Interviewer: The target is a DUF2267 domain-containing protein from a Myxococcales bacterium: MPSLADALKDPQKKPAIVDDCLALIESEVKSKNFIIKAGYKTVSGFKPGFVRNVVSDLLPEFAKALEPLHEEAQSGGKDVVAHFSANAGRAADAMLSITDQKAERSTNGVVKKAYSTLRGTAKSNVEAAIPALARLVVKYSS

The starting binder is a nanobody, numbered sequentially rather than by an antibody scheme: DVQLVESGGGLVQPGGSLRLSCAASESIVSFNSMAWYRQGPGEQRELVAVIFRDRSAEYADSVKGRFTISRDNAKNMVYLLMSNLRPEDTAVYYCNRLFGGPWGQGTQVTVSS

A model of the two together, with the target as the first chain:
């Protein structure tokens, strides 16, 4: 079956997927507390296109990490969004394992400090976004 | 690392005003954000106000309408104008970049009758 990871290999599809992820991030940030909103604005102003480039670089790894959940839903005949939502903790852990490793290896002190500042609430914030993310998985995996 | 020195704290009565200053050892023109934090007795340090490179600002709900953050890039200064001070504003106040380096000594603000 085609997957989000497969769609991200198509240069005609990848920009739209990145755009949808940026819109998702901005929508989620609007409802967050003061420090998250300030942090997002700070990081977005680091240089032109910084957040877009980060998302574009991470998406293939995230898509691959989420494939087991997607395959479980499809092989079990389950609604994909419902399955992801019921397993949001597992999805968030898979994604944060990737970003934890990236932050540890980063030589950019601002990035490392921003990540360590936000990491304490990152799991719950990622979990809250999982239903919207699952809709993107459905949109681009057919 | 940028060295940041806070000053301007003191003892003030409820309803009073103070202006805190933060002197930077390097140019702050390129810093995306500068912030004031505070730490009350026995509390964790909390973010109070942030000013961005475009000079827009955001505030914690507890200080909205009473505090104003500003930056003077030519003098490498960040300020916190505090008005209508309350006893719960008593804290050591620190400035830093939002995702910055080590903390300075801060400046004590005490609001007491």
């Amino acid at each position: 079956m085609p997957s989000l990871a497969d769609a991200l290999k198509d240069p005609q599809k990848k920009p739209a997927i990145v755009d949808d992820c940026l819109a998702l991030i901005e929508s989620e940030v609007k409802s967050k507390n003061f420090i998250i909103k300030a942090g997002y604005k700070t990081v977005s102003g680091f240089k032109p296109g910084f957040v877009r480039n980060v998302v574009s670089d991470l998406l293939p790894e995230f898509a691959k990490a989420l494939e087991p959940l997607h395959e479980e839903a499809q092989s079990g005949g389950k609604d994909v969004v419902a399955h992801f939502s019921a397993n949001a903790g597992r999805a968030a852990d898979a994604m944060l394992s990737i970003t934890d490793q990236k932050a540890e290896r980063s030589t950019n002190g601002v990035v490392k400090k921003a990540y360590s500042t936000l990491r304490g609430t990152a799991k719950s914030n990622v979990e809250a976004a999982i239903p919207a993310l699952a809709r993107l998985v459905v949109k681009y995996s057919s | 690392d940028v060295q940041l020195v806070e000053s301007g704290g003191g003892l003030v009565q409820p309803g009073g005003s103070l202006r805190l200053s933060c002197a930077a050892s390097e140019s702050i023109v390129s810093f995306n954000s500068m912030a004031w934090y505070r730490q009350g007795p026995g509390e964790q340090r909390e973010l109070v106000a942030v000013i961005f490179r475009d000079r827009s600002a955001e505030y914690a709900d507890s200080v909205k309408g009473r505090f104003t953050i500003s930056r003077d890039n030519a003098k490498n200064m960040v300020y916190l104008l505090m008005s209508n001070l309350r006893p719960e504003d008593t804290a050591v106040y620190y400035c830093n970049r939002l995702f910055g380096g080590p903390w300075g000594q801060g400046t004590q603000v005490t609001v007491s009758s």

Where do they meet?

Designer: On a helical surface. The binder's CDR2 and framework cover target F34, I35, A38 and K41, CDR1 meets target T42 and G45, and CDR3 reaches across to target K113, A114 and T117. All structures and binding effects here are computed, not measured, and could be wrong.

Interviewer: Is predicted binding gained or reduced with E58N, Y59F, F99Y and G100A?

Designer: Reduced, so the starting design remains the incumbent. In CDR3, tyrosine 99 loses phenylalanine's contact with target T42, and A100 loses glycine's faint touch on target K113. The CDR2 pair keep their contacts with target F34. No single substitution can be blamed.

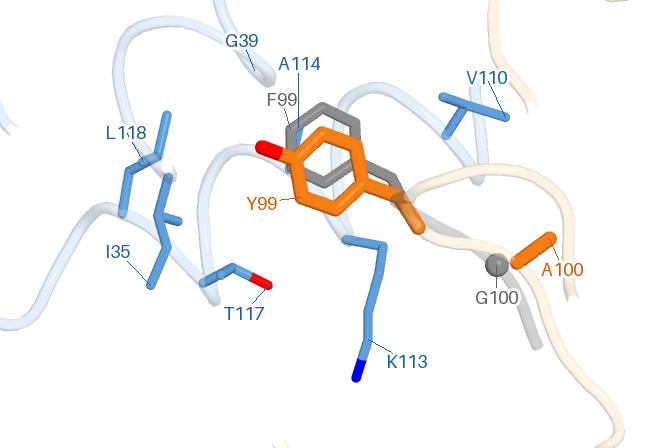
F99Y and G100A near target G39, K113 and T117, with old side chains gray, new ones orange and target residues blue. Dashes in these pictures mark polar contacts in a single prediction; the discussion ignores those that don't recur across predictions.

Interviewer: Are N32Y and Y59M expected to increase affinity?

Designer: No; a large decrease is expected. In CDR1, N32 hydrogen-bonds to the backbone of target T42 and G45, whereas Y59 only grazes target F34. The mutant cannot be placed reliably, perhaps because tyrosine is too bulky so near the helix.

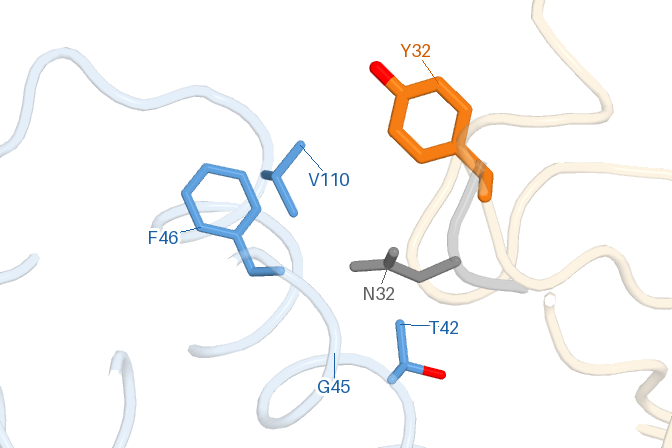
N32Y, laid onto the incumbent's pose, near target T42, G45 and F46.

Interviewer: Any binding benefit from V50L and F52Y?

Designer: None. They're a predicted liability. In CDR2, the longer leucine loses target F34, and tyrosine keeps target K41 but loses A38. Binder L98 picks up target T42, but F99 lets go of it, and binder L47 leaves target I35. Poorer nonpolar packing may be the cost.

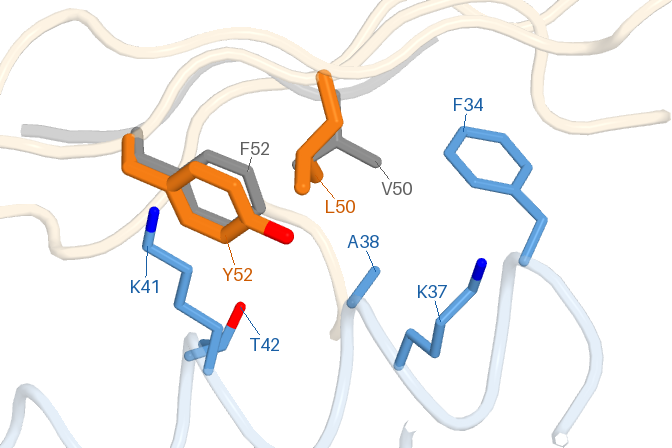
V50L and F52Y beside target F34, A38 and K41.

Interviewer: Does F52Y with L98Q impair binding?

Designer: No, it improves predicted binding, and this mutant becomes the incumbent. Y52 again loses target A38. In CDR3, glutamine keeps leucine's contact with that alanine and adds packing and a hydrogen bond to target T42. An amide suits threonine's hydroxyl and plausibly explains the gain, though L98Q isn't isolated.

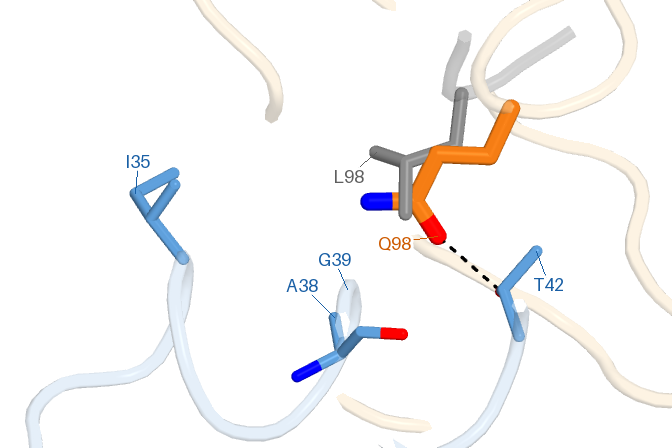
L98Q beside target A38, G39 and T42.

Interviewer: Is binding gained or reduced with N32T, V50I, R53Y and G100M?

Designer: Greatly reduced, in the prediction. The incumbent's N32 and G100 hydrogen-bond to target T42 and K113 respectively, while V50 rests on target F34 and R53 brushes target G45. Added branching and bulk may crowd these spots, but no dependable arrangement emerges to show it.

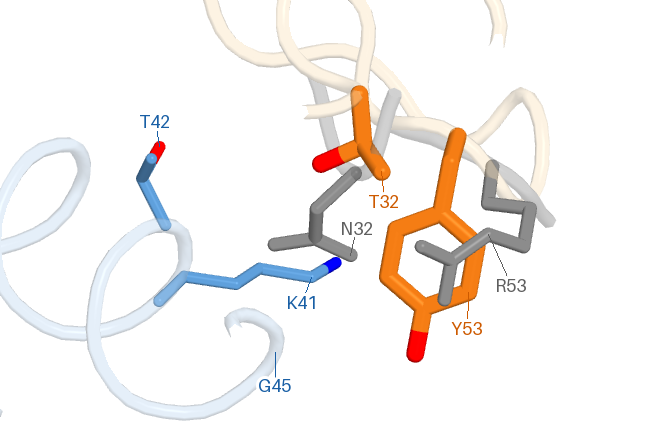
N32T and R53Y near target K41, T42 and G45.

Interviewer: Are E58W and Y59V expected to increase affinity?

Designer: No; a steep decrease is expected. Binder E58 lies against target F34, which Y59 scarcely reaches. Tryptophan might seem a natural partner for that ring, but it could be too large. The mutant's placement is too uncertain to tell.

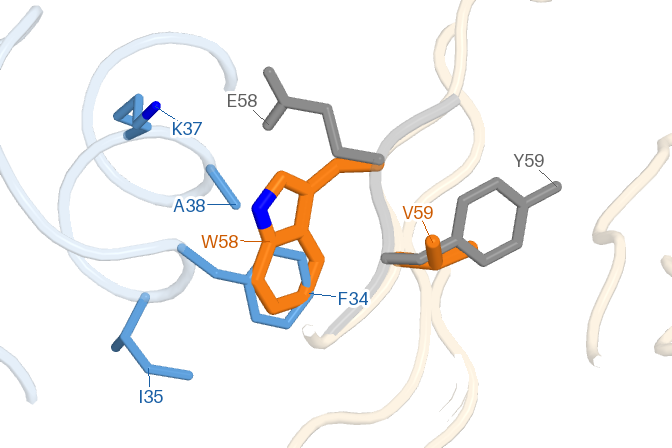
E58W and Y59V, laid onto the incumbent's pose, near target F34, K37 and A38.

Interviewer: Any benefit from N32P and F99Y?

Designer: Yes, a predicted benefit, and both carry forward. Proline gives up asparagine's hydrogen bond but nestles against target T42, G45 and F46, while Y99 keeps phenylalanine's contacts. Binder D54 gains a salt bridge to target K41, and binder R53 and E58 gain hydrogen bonds to the target backbone. Proline's rigidity may settle CDR1, though the credit belongs to the pair.

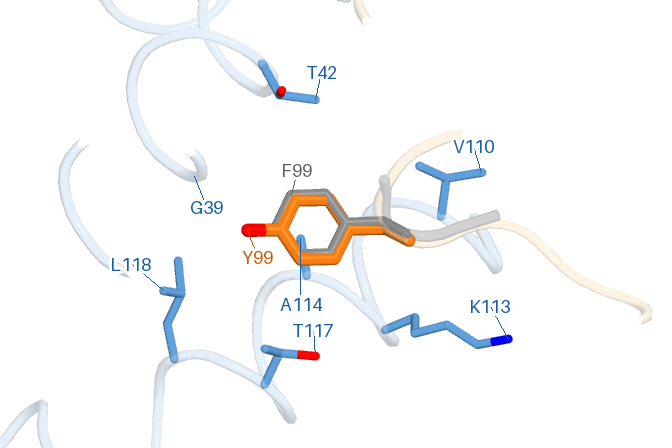
F99Y among target G39, T42, K113, A114 and T117.

Interviewer: Do Y52L, Y59F, Q98E and Y99V impair binding?

Designer: Yes, predicted binding is severely impaired, with no trustworthy pose. The mutant removes the ring on target K41 and the ring spanning target G39 and T117, and puts a charge on the side chain that bonds to target T42. Any of these could matter more than the peripheral change at 59.

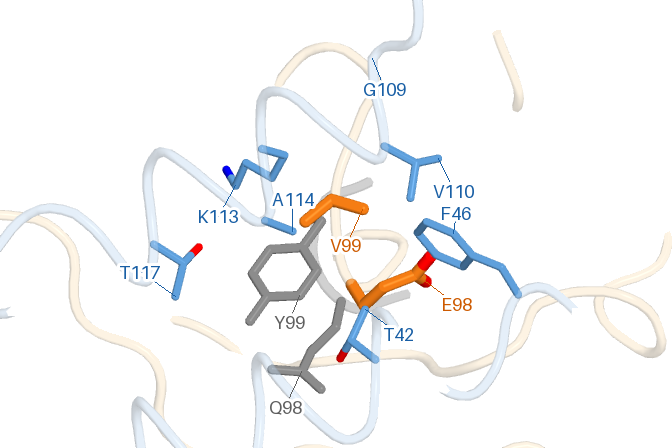
Q98E and Y99V near target T42, K113 and T117.

Interviewer: Is binding gained or reduced with Y52T and Y99R?

Designer: A sharp reduction is predicted. The same two rings go, and again no convincing complex forms. Threonine may be too short to cover target K41, and arginine may be repelled by target K113.

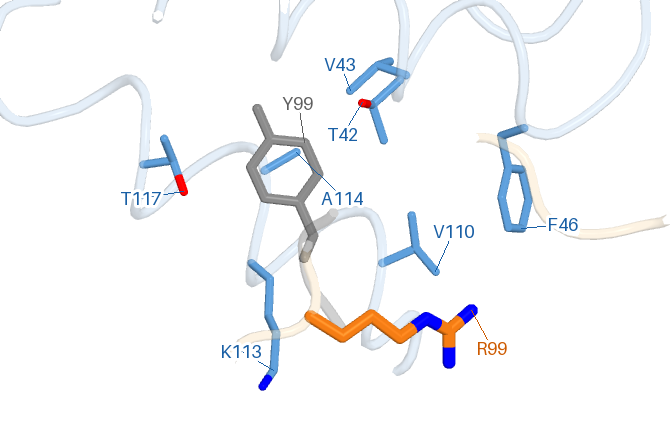
Y99R near target T42, K113 and A114.

Interviewer: Are Y52W, R97Y, Y99F and G100F expected to increase affinity?

Designer: No; a large decrease is expected. The binder shifts: F99 moves toward target I35 and A38, while F100 takes over target A114 and T117. W52 touches more of the target, and Y97 makes no lasting contact. Binder D54 and S56 lose their bonds to target K41, and E58 its bond to target A38, so the added aromatic packing apparently fails to compensate.

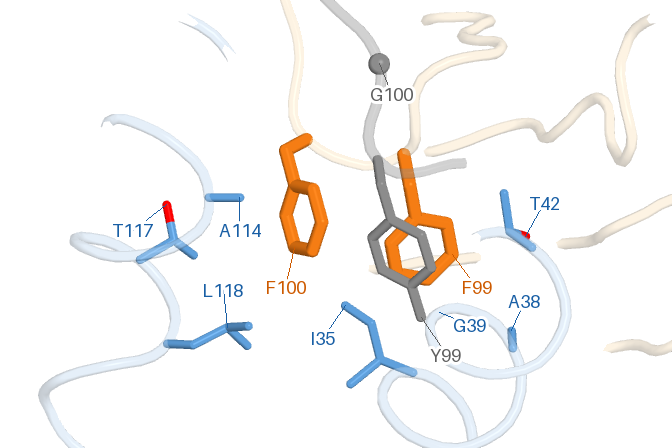
Y99F and G100F near target I35, A38, A114 and T117, with the old binder laid onto the new pose.

Interviewer: Any benefit from S33T and E58Y?

Designer: None. They're a serious predicted liability. Binder S33 hydrogen-bonds to target T42, and E58 to the backbone of target A38. An extra methyl or a large ring might disrupt those close fits, but the mutant's position is unresolved.

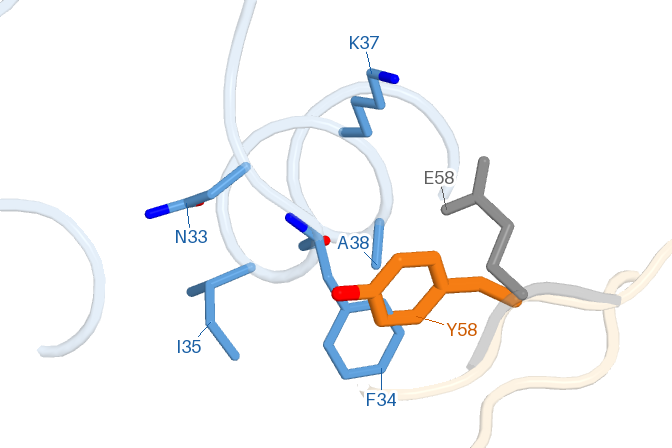
E58Y, laid onto the incumbent's pose, near target F34, K37 and A38.

Interviewer: Do Y59G and G100R impair binding?

Designer: Yes, modelled binding is impaired. Arginine reaches target V110 but forfeits glycine's backbone hydrogen bond to target K113, seemingly a poor trade. Position 59 still skims target F34, while neighbouring E58 loses its bond to target A38.

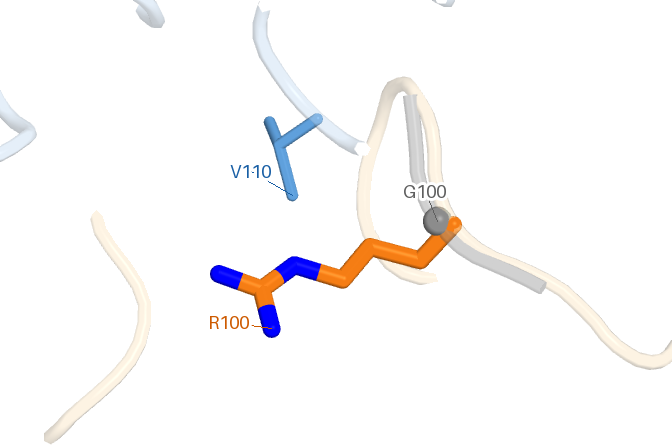
G100R beside target V110.

Interviewer: Is binding gained or reduced with V29I, Y52F, S56R and E58L?

Designer: Gained, by prediction, making this the incumbent. Leucine trades glutamate's hydrogen bond for packing across target F34, K37 and A38, and F52 touches target T42 as well as K41. That nonpolar coverage may outweigh R56, which replaces a hydrogen bond to target K41 with a nearby like charge. Position 29 stays off the interface. Their separate effects are unknown.

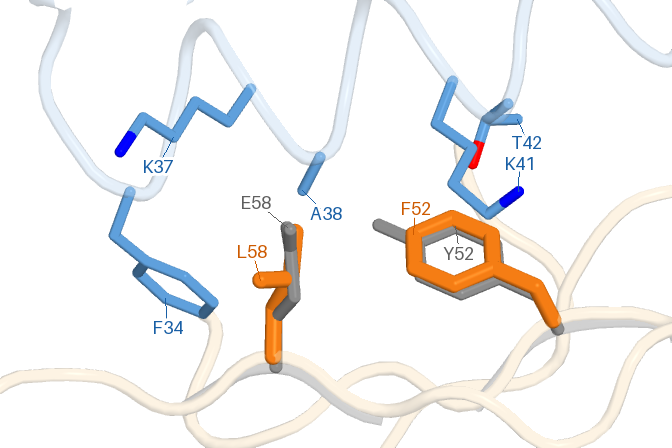
E58L and Y52F beside target F34, K37, A38, K41 and T42.

Interviewer: Are Y59W and Y99A expected to increase affinity?

Designer: No; a large drop is expected. Alanine abandons tyrosine's whole patch and merely brushes target V110, and binder G100 loses its bond to target K113. W59 remains marginal, so the missing ring at 99 is the likelier cause.

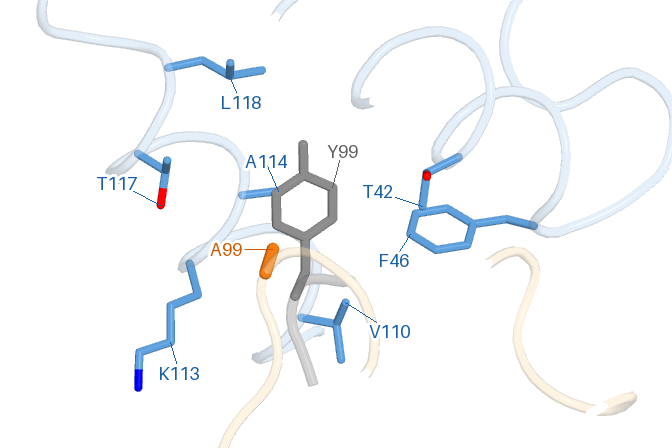
Y99A near target T42, V110, K113 and T117.

Interviewer: Any benefit from R97E and G100N?

Designer: None. They're a major predicted liability. Reversing the charge at 97 ends a faint contact with target V110. N100 meets that valine but loses the backbone bond to target K113, and binder Q98 loses its packing on target A38 and T42, suggesting a reshaped CDR3.

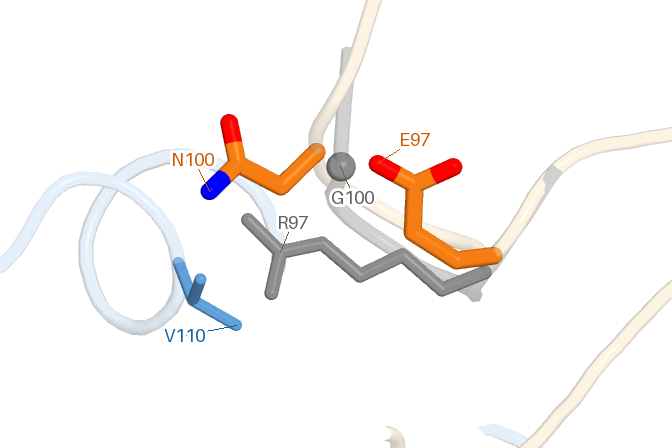
R97E and G100N near target V110.

Interviewer: Which design comes out best overall?

Designer: The incumbent carrying V29I, N32P, S56R, E58L, L98Q and F99Y, with position 52 back to phenylalanine. Its interface is confidently modelled, and it is predicted to bind far better than the start: DVQLVESGGGLVQPGGSLRLSCAASESIISFPSMAWYRQGPGEQRELVAVIFRDRRALYADSVKGRFTISRDNAKNMVYLLMSNLRPEDTAVYYCNRQYGGPWGQGTQVTVSS

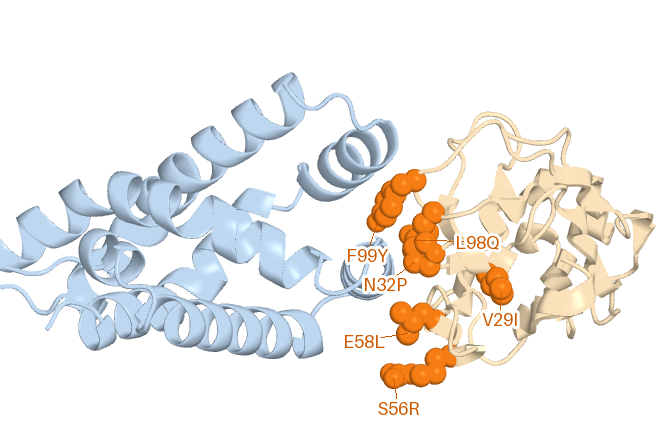
The final complex, with the target pale blue, the binder pale orange and side chains that differ from the start as orange spheres.

Interviewer: What does this target want from a binder?

Designer: The predictions favor phenylalanine or tyrosine at 99, spanning target G39, T42, K113, A114 and T117, and either ring at 52 against target K41, with binder D54 supplying the salt bridge. Around target T42, they favor compact proline at 32 and hydrogen-bonding serine at 33 and glutamine at 98. Target F34 suits modest nonpolar side chains, as in binder L47, V50, L58 and A60. Glycine at 100 allows the backbone bond to target K113.

They disfavor large rings at 32 or 58, losing the rings at 52 and 99, replacing G100, and acids at 97 or 98. Because the substitutions come in groups, each of these preferences is an inference.